Q: The target is a phenylalanyl tRNA synthetase beta chain core domain-containing protein from a Candidatus Bathyarchaeota archaeon: MHLACVSSHSTANFTEIKSVIEALLANLGLSHWKIKPTKNPSFIDGRTAVIQVQKKNIGVLGEIHPEVLNNFELENPVCGFEINLEMLLPKTGKA

The starting minibinder is: SKSFVEIALKEMKKFKKKGDGVKIEKKGNDLYYKINTDKGKILAILTKNKELPLEKQGKDSESIDEAIKILKEILKEILKELKKLNQ

The two are predicted to dock like this:
Amino acid sequence: MHLACVSSHSTANFTEIKSVIEALLANLGLSHWKIKPTKNPSFIDGRTAVIQVQKKNIGVLGEIHPEVLNNFELENPVCGFEINLEMLLPKTGKA
Amino acid sequence: SKSFVEIALKEMKKFKKKGDGVKIEKKGNDLYYKINTDKGKILAILTKNKELPLEKQGKDSESIDEAIKILKEILKEILKELKKLNQ
Repeated sequence: MHLACVSSHSTANFTEIKSVIEALLANLGLSHWKIKPTKNPSFIDGRTAVIQVQKKNIGVLGEIHPEVLNNFELENPVCGFEINLEMLLPKTGKA
Repeated sequence: SKSFVEIALKEMKKFKKKGDGVKIEKKGNDLYYKINTDKGKILAILTKNKELPLEKQGKDSESIDEAIKILKEILKEILKELKKLNQ
């Protein structure tokens, strides 16, 4: 189970989508996450991060690379994320 | 290995403003959240996960439905935060 989210508007940026992810993690009651720089061909270098929760990589976030936007004929900036929700779903977890 | 974000971008290209506010569409095992704001468009896609062993857990359909409800509530909160940032 995966969630992808993209936001398209003239001022879409890394800070916007990072704030969204932090709000998501907080609403799930999680308190130990890291947003670590990474490289991914779909995203702009320096505007890309991996999302870690309790030492697990759950996804990626960032600003979409202009070449990718052009390939999909999108004219506005886009920021977005992709996460594996199975790692975030409530279950009898480890204490 | 196709990025799941690129799947969302393909759907964003198809996303035309045909209504106002939030629309939730179910397409097979997937949920599509289409949001029109005064500044732009937001698209979220929640999939049942192509690797989730639902068929092997067939007796637990209610637990899956509960997870979907929780994820819908989480997504609503995410979209609420995005609207605040759009000011």

Where do they meet?

A: The binder's third strand pairs with the target's strand from H2 to S8. On one side, the binder's first helix covers target V6, F72 and L74; on the other, its second helix lies along target V20, L24 and L28. All structures and binding changes here are computed, not measured. Each mutant is compared with the template, the best design so far.

Q: Binder L43 makes a backbone hydrogen bond with target V6. What does L43→I do?

A: Predicted affinity increases, and this becomes the template. I43 keeps the bond and also packs against V6, though binder V5 and L9 lose some contacts. Isoleucine's branching probably suits the strand and brings the side chain nearer V6.

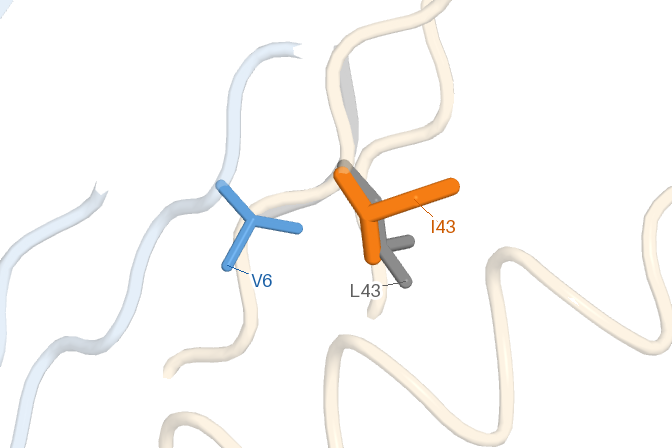
L43→I beside target V6, with the old side chain gray, the new one orange and target residues blue. Throughout, dashed lines are the polar contacts of just the one model drawn; only those that persist from model to model count as bonds in the text.

Q: Next door, A44 rests on target C5. What about A44→R?

A: The calculation strongly disfavors it and finds no reliable binding arrangement. A long, charged side chain probably cannot fit where a methyl group sat.

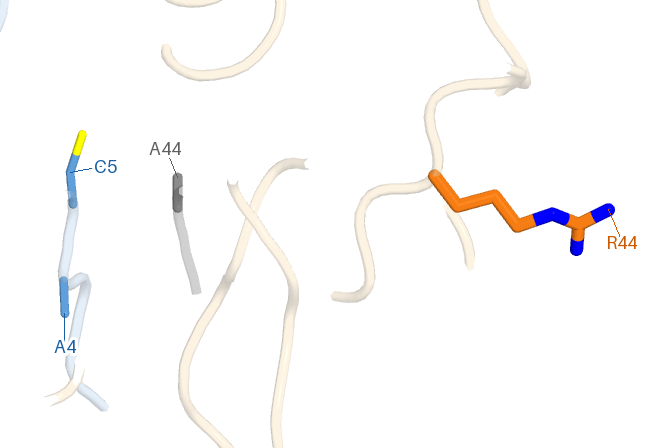
A44→R overlaid on the template's pose, near target A4 and C5.

Q: Take V5→F, G40→S, I43→T and L79→F together. V5 grazes target F43 and I64, G40 grazes H9, I43 meets V6, and L79 meets L24 and L28.

A: Predicted affinity decreases sharply. F5 reaches target S42, F43 and I64, S40 meets H9, and F79 trades L24 for L89. T43 keeps its backbone bond but loses the V6 packing, a possible cost that cannot be separated from the other swaps.

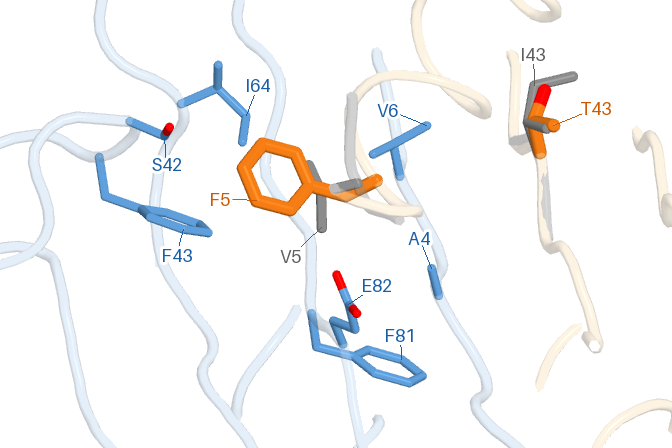
V5→F and I43→T among target V6, S42, F43 and I64.

Q: And E6→Q, L9→M, L82→A and N86→D? E6 touches target F72, L9 touches V6, F72 and L74, L82 touches M1, and N86 brushes L89 and P90.

A: This mutant is disfavored. Q6 hydrogen-bonds to target S42 and M9 adds I64 and V78, while A82 loses its contact and D86 only skims H9. Lost nonpolar cover at binder position 82 may outweigh the gains.

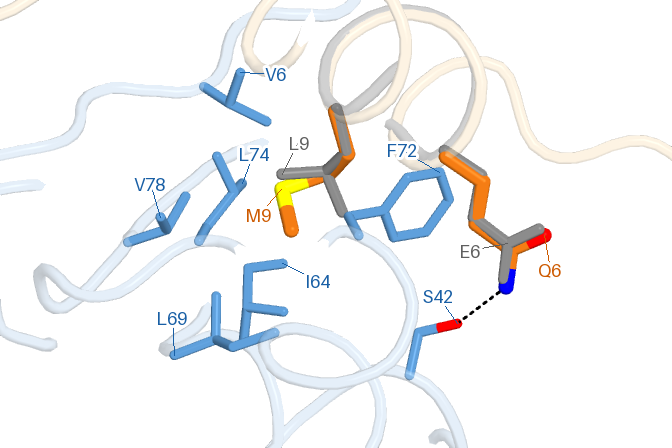
L9→M and E6→Q near target V6, S42, F72 and L74.

Q: F4 lies against target H2 and E82, with a backbone bond to E82. How does F4→I fare?

A: Predicted affinity is essentially unchanged, so the template stays. I4 keeps those contacts and adds target A4, suggesting that the aromatic ring is dispensable.

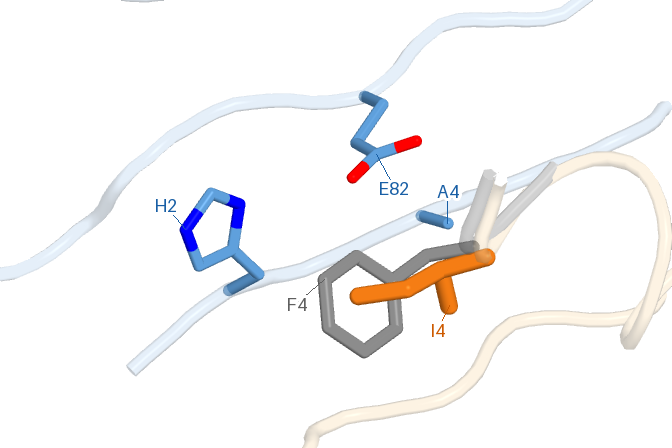
F4→I with target H2, A4 and E82.

Q: What about M12→L, K13→E, I43→F and L75→K? M12 touches target V6, S8 and L74, K13 forms a salt bridge with E73, I43 meets V6, and L75 meets L3.

A: There is a large decrease in predicted affinity, with no dependable pose. E13 would face a like charge and K75 would put charge into a nonpolar contact, though neither is tested alone.

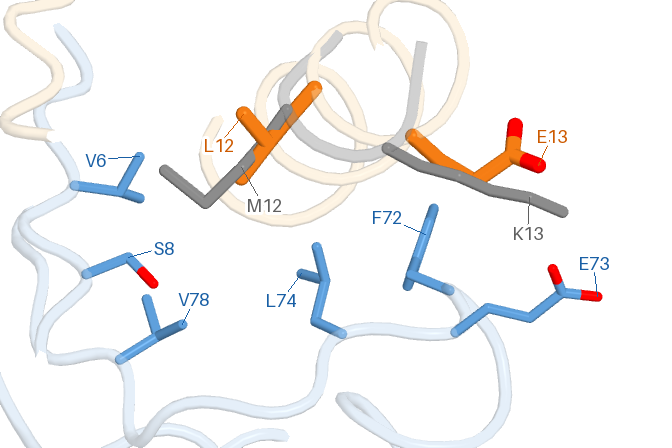
M12→L and K13→E near target V6, E73 and L74.

Q: Consider F4→E, A44→G, K76→R and L82→Q. The old residues touch, respectively, target H2 and E82, C5, N27, and M1.

A: The calculation heavily disfavors them. E4 keeps its backbone bond but brings negative charge close to target E82. G44 hardly reaches C5, R76 leaves N27, and Q82 only grazes E16. Repulsion and thinner packing may both contribute.

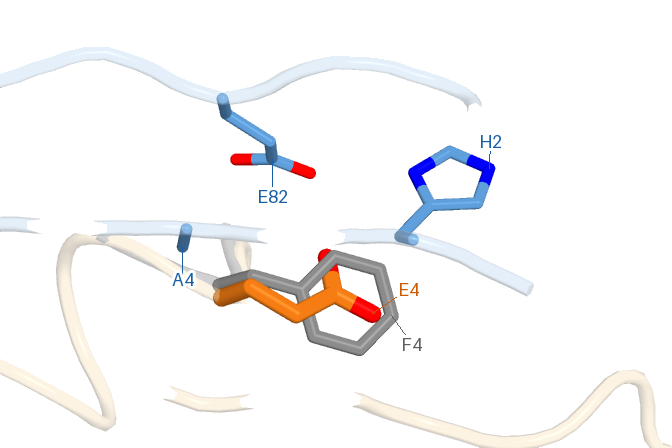
F4→E beside target H2, A4 and E82.

Q: Binder I64 leans on target H9. What follows from I64→N?

A: Predicted affinity barely moves, and the swap is not kept. N64 has no lasting target contact, while binder L71 picks up target M1. Isoleucine's contact with H9 apparently contributes little.

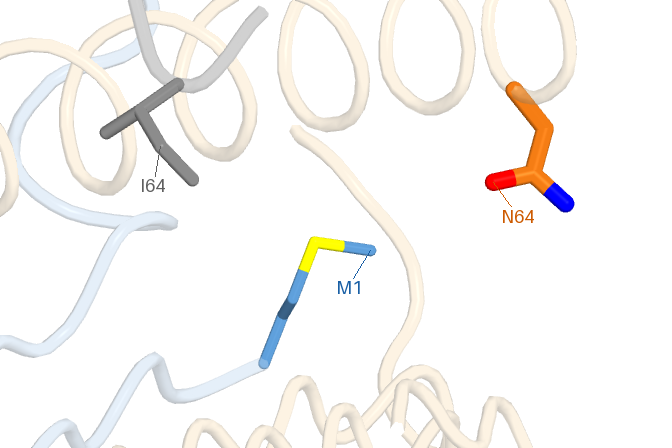
I64→N, with the old binder overlaid on the new pose and target M1 drawn.

Q: L79 sits against target L24 and L28. And L79→I?

A: The calculation favors it, making this the new template. I79 itself packs only on L28, but binder L75 gains target L24 and F81, and binder K83 hydrogen-bonds to the backbone of target N27. The altered shape may let the whole helix settle more snugly.

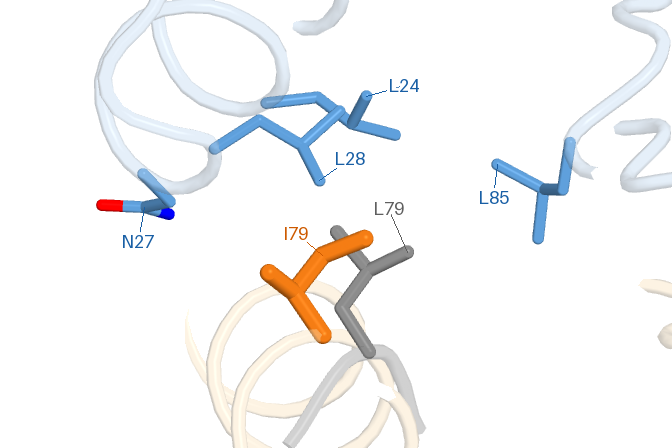
L79→I among target L24, N27, L28 and L85.

Q: I42 contacts target S7. What does I42→A change?

A: Predicted affinity stays about level, and I42 remains. A42 scarcely reaches S7 and the binder shifts: its I74 and L85 gain target contacts while its M12, I64 and I68 lose some. These changes may offset one another.

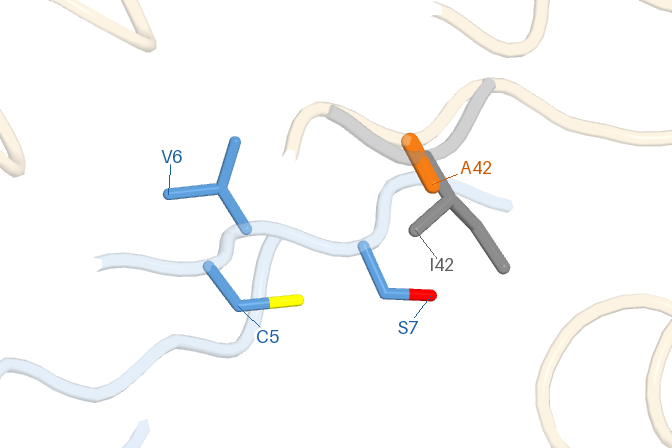
I42→A beside target C5, V6 and S7.

Q: How about L9→E, K13→R, K72→Y and K76→H? L9 covers target V6, F72 and L74, and K13 pairs with E73. K72 bonds to S19 and touches V20 and A23, while K76 touches N27.

A: Predicted affinity decreases steeply, and the complex has no trustworthy pose. Placing E9's charge in a hydrophobic patch is a plausible cause, though the other swaps could share in it.

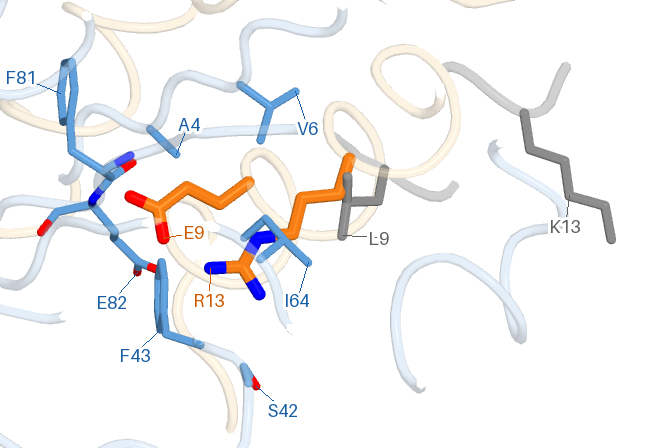
L9→E and K13→R overlaid on the template's pose, with target V6, F43 and I64.

Q: Now S3→L, L9→F, T47→F and N86→S. S3 skims target E82, L9 covers V6, F72 and L74, T47 hydrogen-bonds with H2, and N86 skims L89, P90 and T92.

A: These are strongly disfavored, with no convincing placement of the binder. F9 may be too bulky for its patch, and F47 lacks threonine's hydroxyl, but the cause is unresolved.

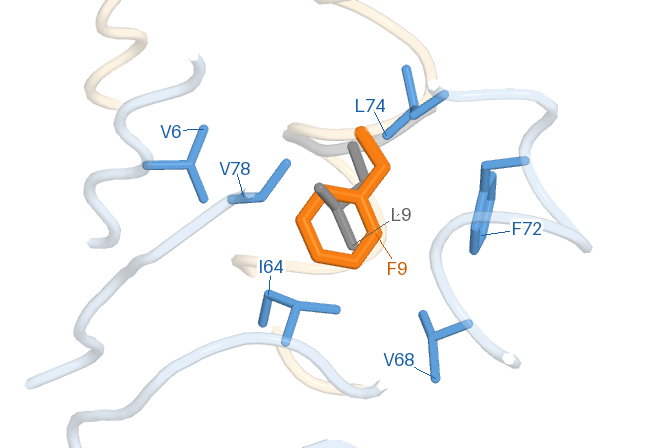
L9→F among target V6, F72, L74 and V78.

Q: What of K10→E, K48→D, S61→V and I64→Y? K10 touches target F72, K48 brushes M1, S61 has no regular partner, and I64 touches H9.

A: Predicted affinity increases, and all four enter the template. Y64 hydrogen-bonds to target S7 and E16 and packs against S8, H9 and E16, while the other swapped positions keep much the same contacts. Tyrosine's reach and hydroxyl plausibly suit this polar corner, which the shorter asparagine failed to engage, but no mutant isolates its effect.

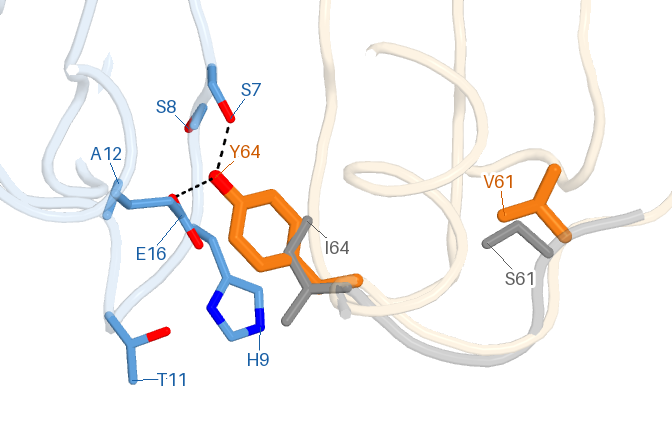
I64→Y and S61→V with target S7, S8, H9 and E16.

Q: Take E6→R, I43→R, L71→Y and L75→A. E6 grazes target S42 and F72, I43 meets V6, L71 meets C5 and V20, and L75 meets L3, L24 and F81.

A: The mutant is disfavored by a wide margin and has no reliable pose. Charge at binder position 43, crowding at 71 and a cavity at 75 could each disturb the nonpolar center of the interface.

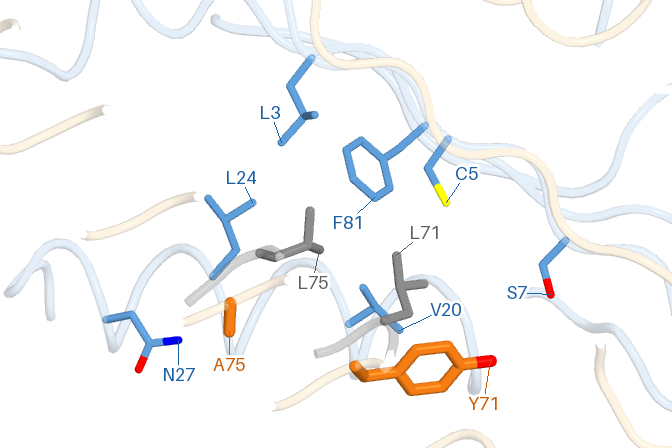
L75→A and L71→Y overlaid on the template's pose, near target L3, C5, V20 and L24.

Q: Binder L82 touches target M1 and L89. What happens with L82→F?

A: Predicted affinity decreases. F82 keeps both partners and adds target L85, while binder T47 loses its packing on target H2. The contacts do not clearly explain the result, although the ring may fit less comfortably.

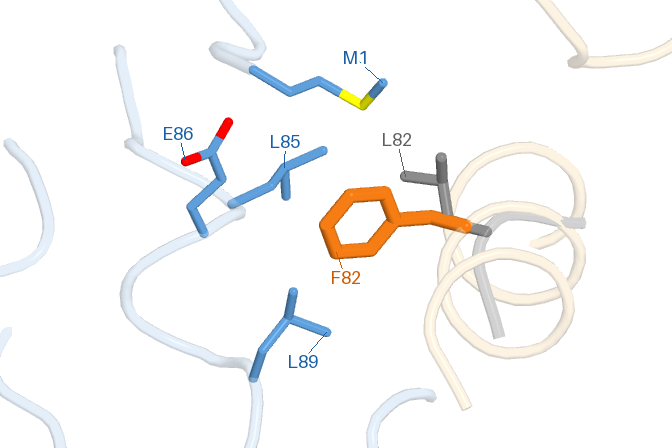
L82→F among target M1, L85 and L89.

Q: And V5→L, G40→P, I43→V and I68→V? V5 packs against and backbone-bonds to target E82, G40 skims S8 and H9, I43 meets V6, and I68 meets E16.

A: The calculation strongly disfavors the set and cannot place the binder with confidence. Proline may distort the loop entering the pairing strand, and the shorter valines may loosen packing.

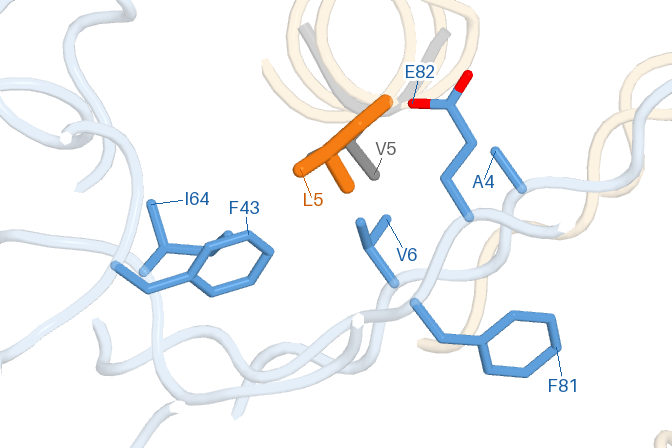
V5→L near target V6, F43, F81 and E82.

Q: What about F4→Y, V5→I, L46→G and K76→V? F4 touches target H2 and E82, V5 touches E82, L46 touches M1, and K76 touches N27.

A: Predicted affinity decreases for this mutant. Y4 and V76 keep their partners, and I5 adds target V6, G80 and F81. G46, however, loses M1, and binder K83 loses its bond to target N27. Glycine may loosen the strand, though its share is uncertain.

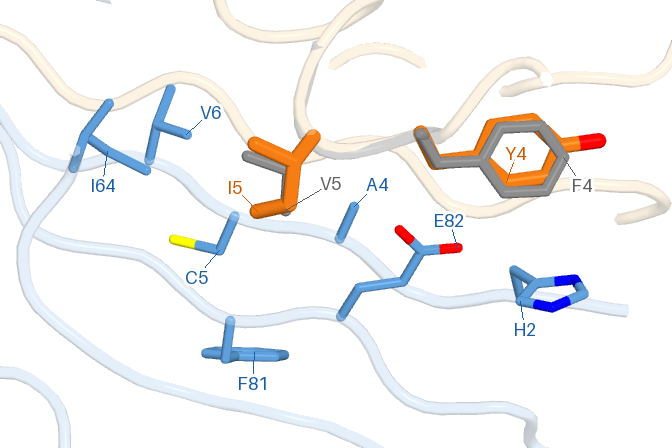
V5→I and F4→Y near target H2, V6, F81 and E82.

Q: Which design comes out best, and what does this target want?

A: The best carries L43→I, L79→I, K10→E, K48→D, S61→V and I64→Y, and its predicted affinity is far above the starting design's: SKSFVEIALEEMKKFKKKGDGVKIEKKGNDLYYKINTDKGKIIAILTDNKELPLEKQGKDVESYDEAIKILKEILKEIIKELKKLNQ

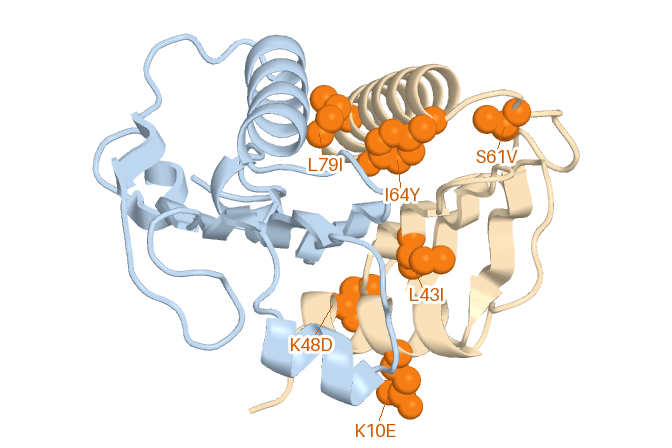
The final complex, with the target pale blue, the binder pale orange and side chains that differ from the start as orange spheres.

The predictions favor a strand whose binder positions 41, 43, 45 and 47 pair with target S8, V6, A4 and H2, with isoleucine at 43 and a small alanine at 44. In the first helix, the favored designs keep nonpolar L9 and M12 over target V6 and L74, and positive K13 opposite target E73. Binder position 4 accepts isoleucine as well as phenylalanine.

In the second helix, they favor aliphatic side chains at binder positions 71, 75, 79 and 82, against the target's nonpolar face around V20, L24, L28 and L89. Isoleucine is preferred to leucine at 79. Tyrosine at 64, bonding to target S7 and E16, belongs to a favored combination.

The calculation argues most directly against arginine at binder position 44 and phenylalanine at 82. Combined swaps also suggest avoiding charge in the nonpolar patches, acidic residues facing target E73 or E82, and glycine in the pairing strand.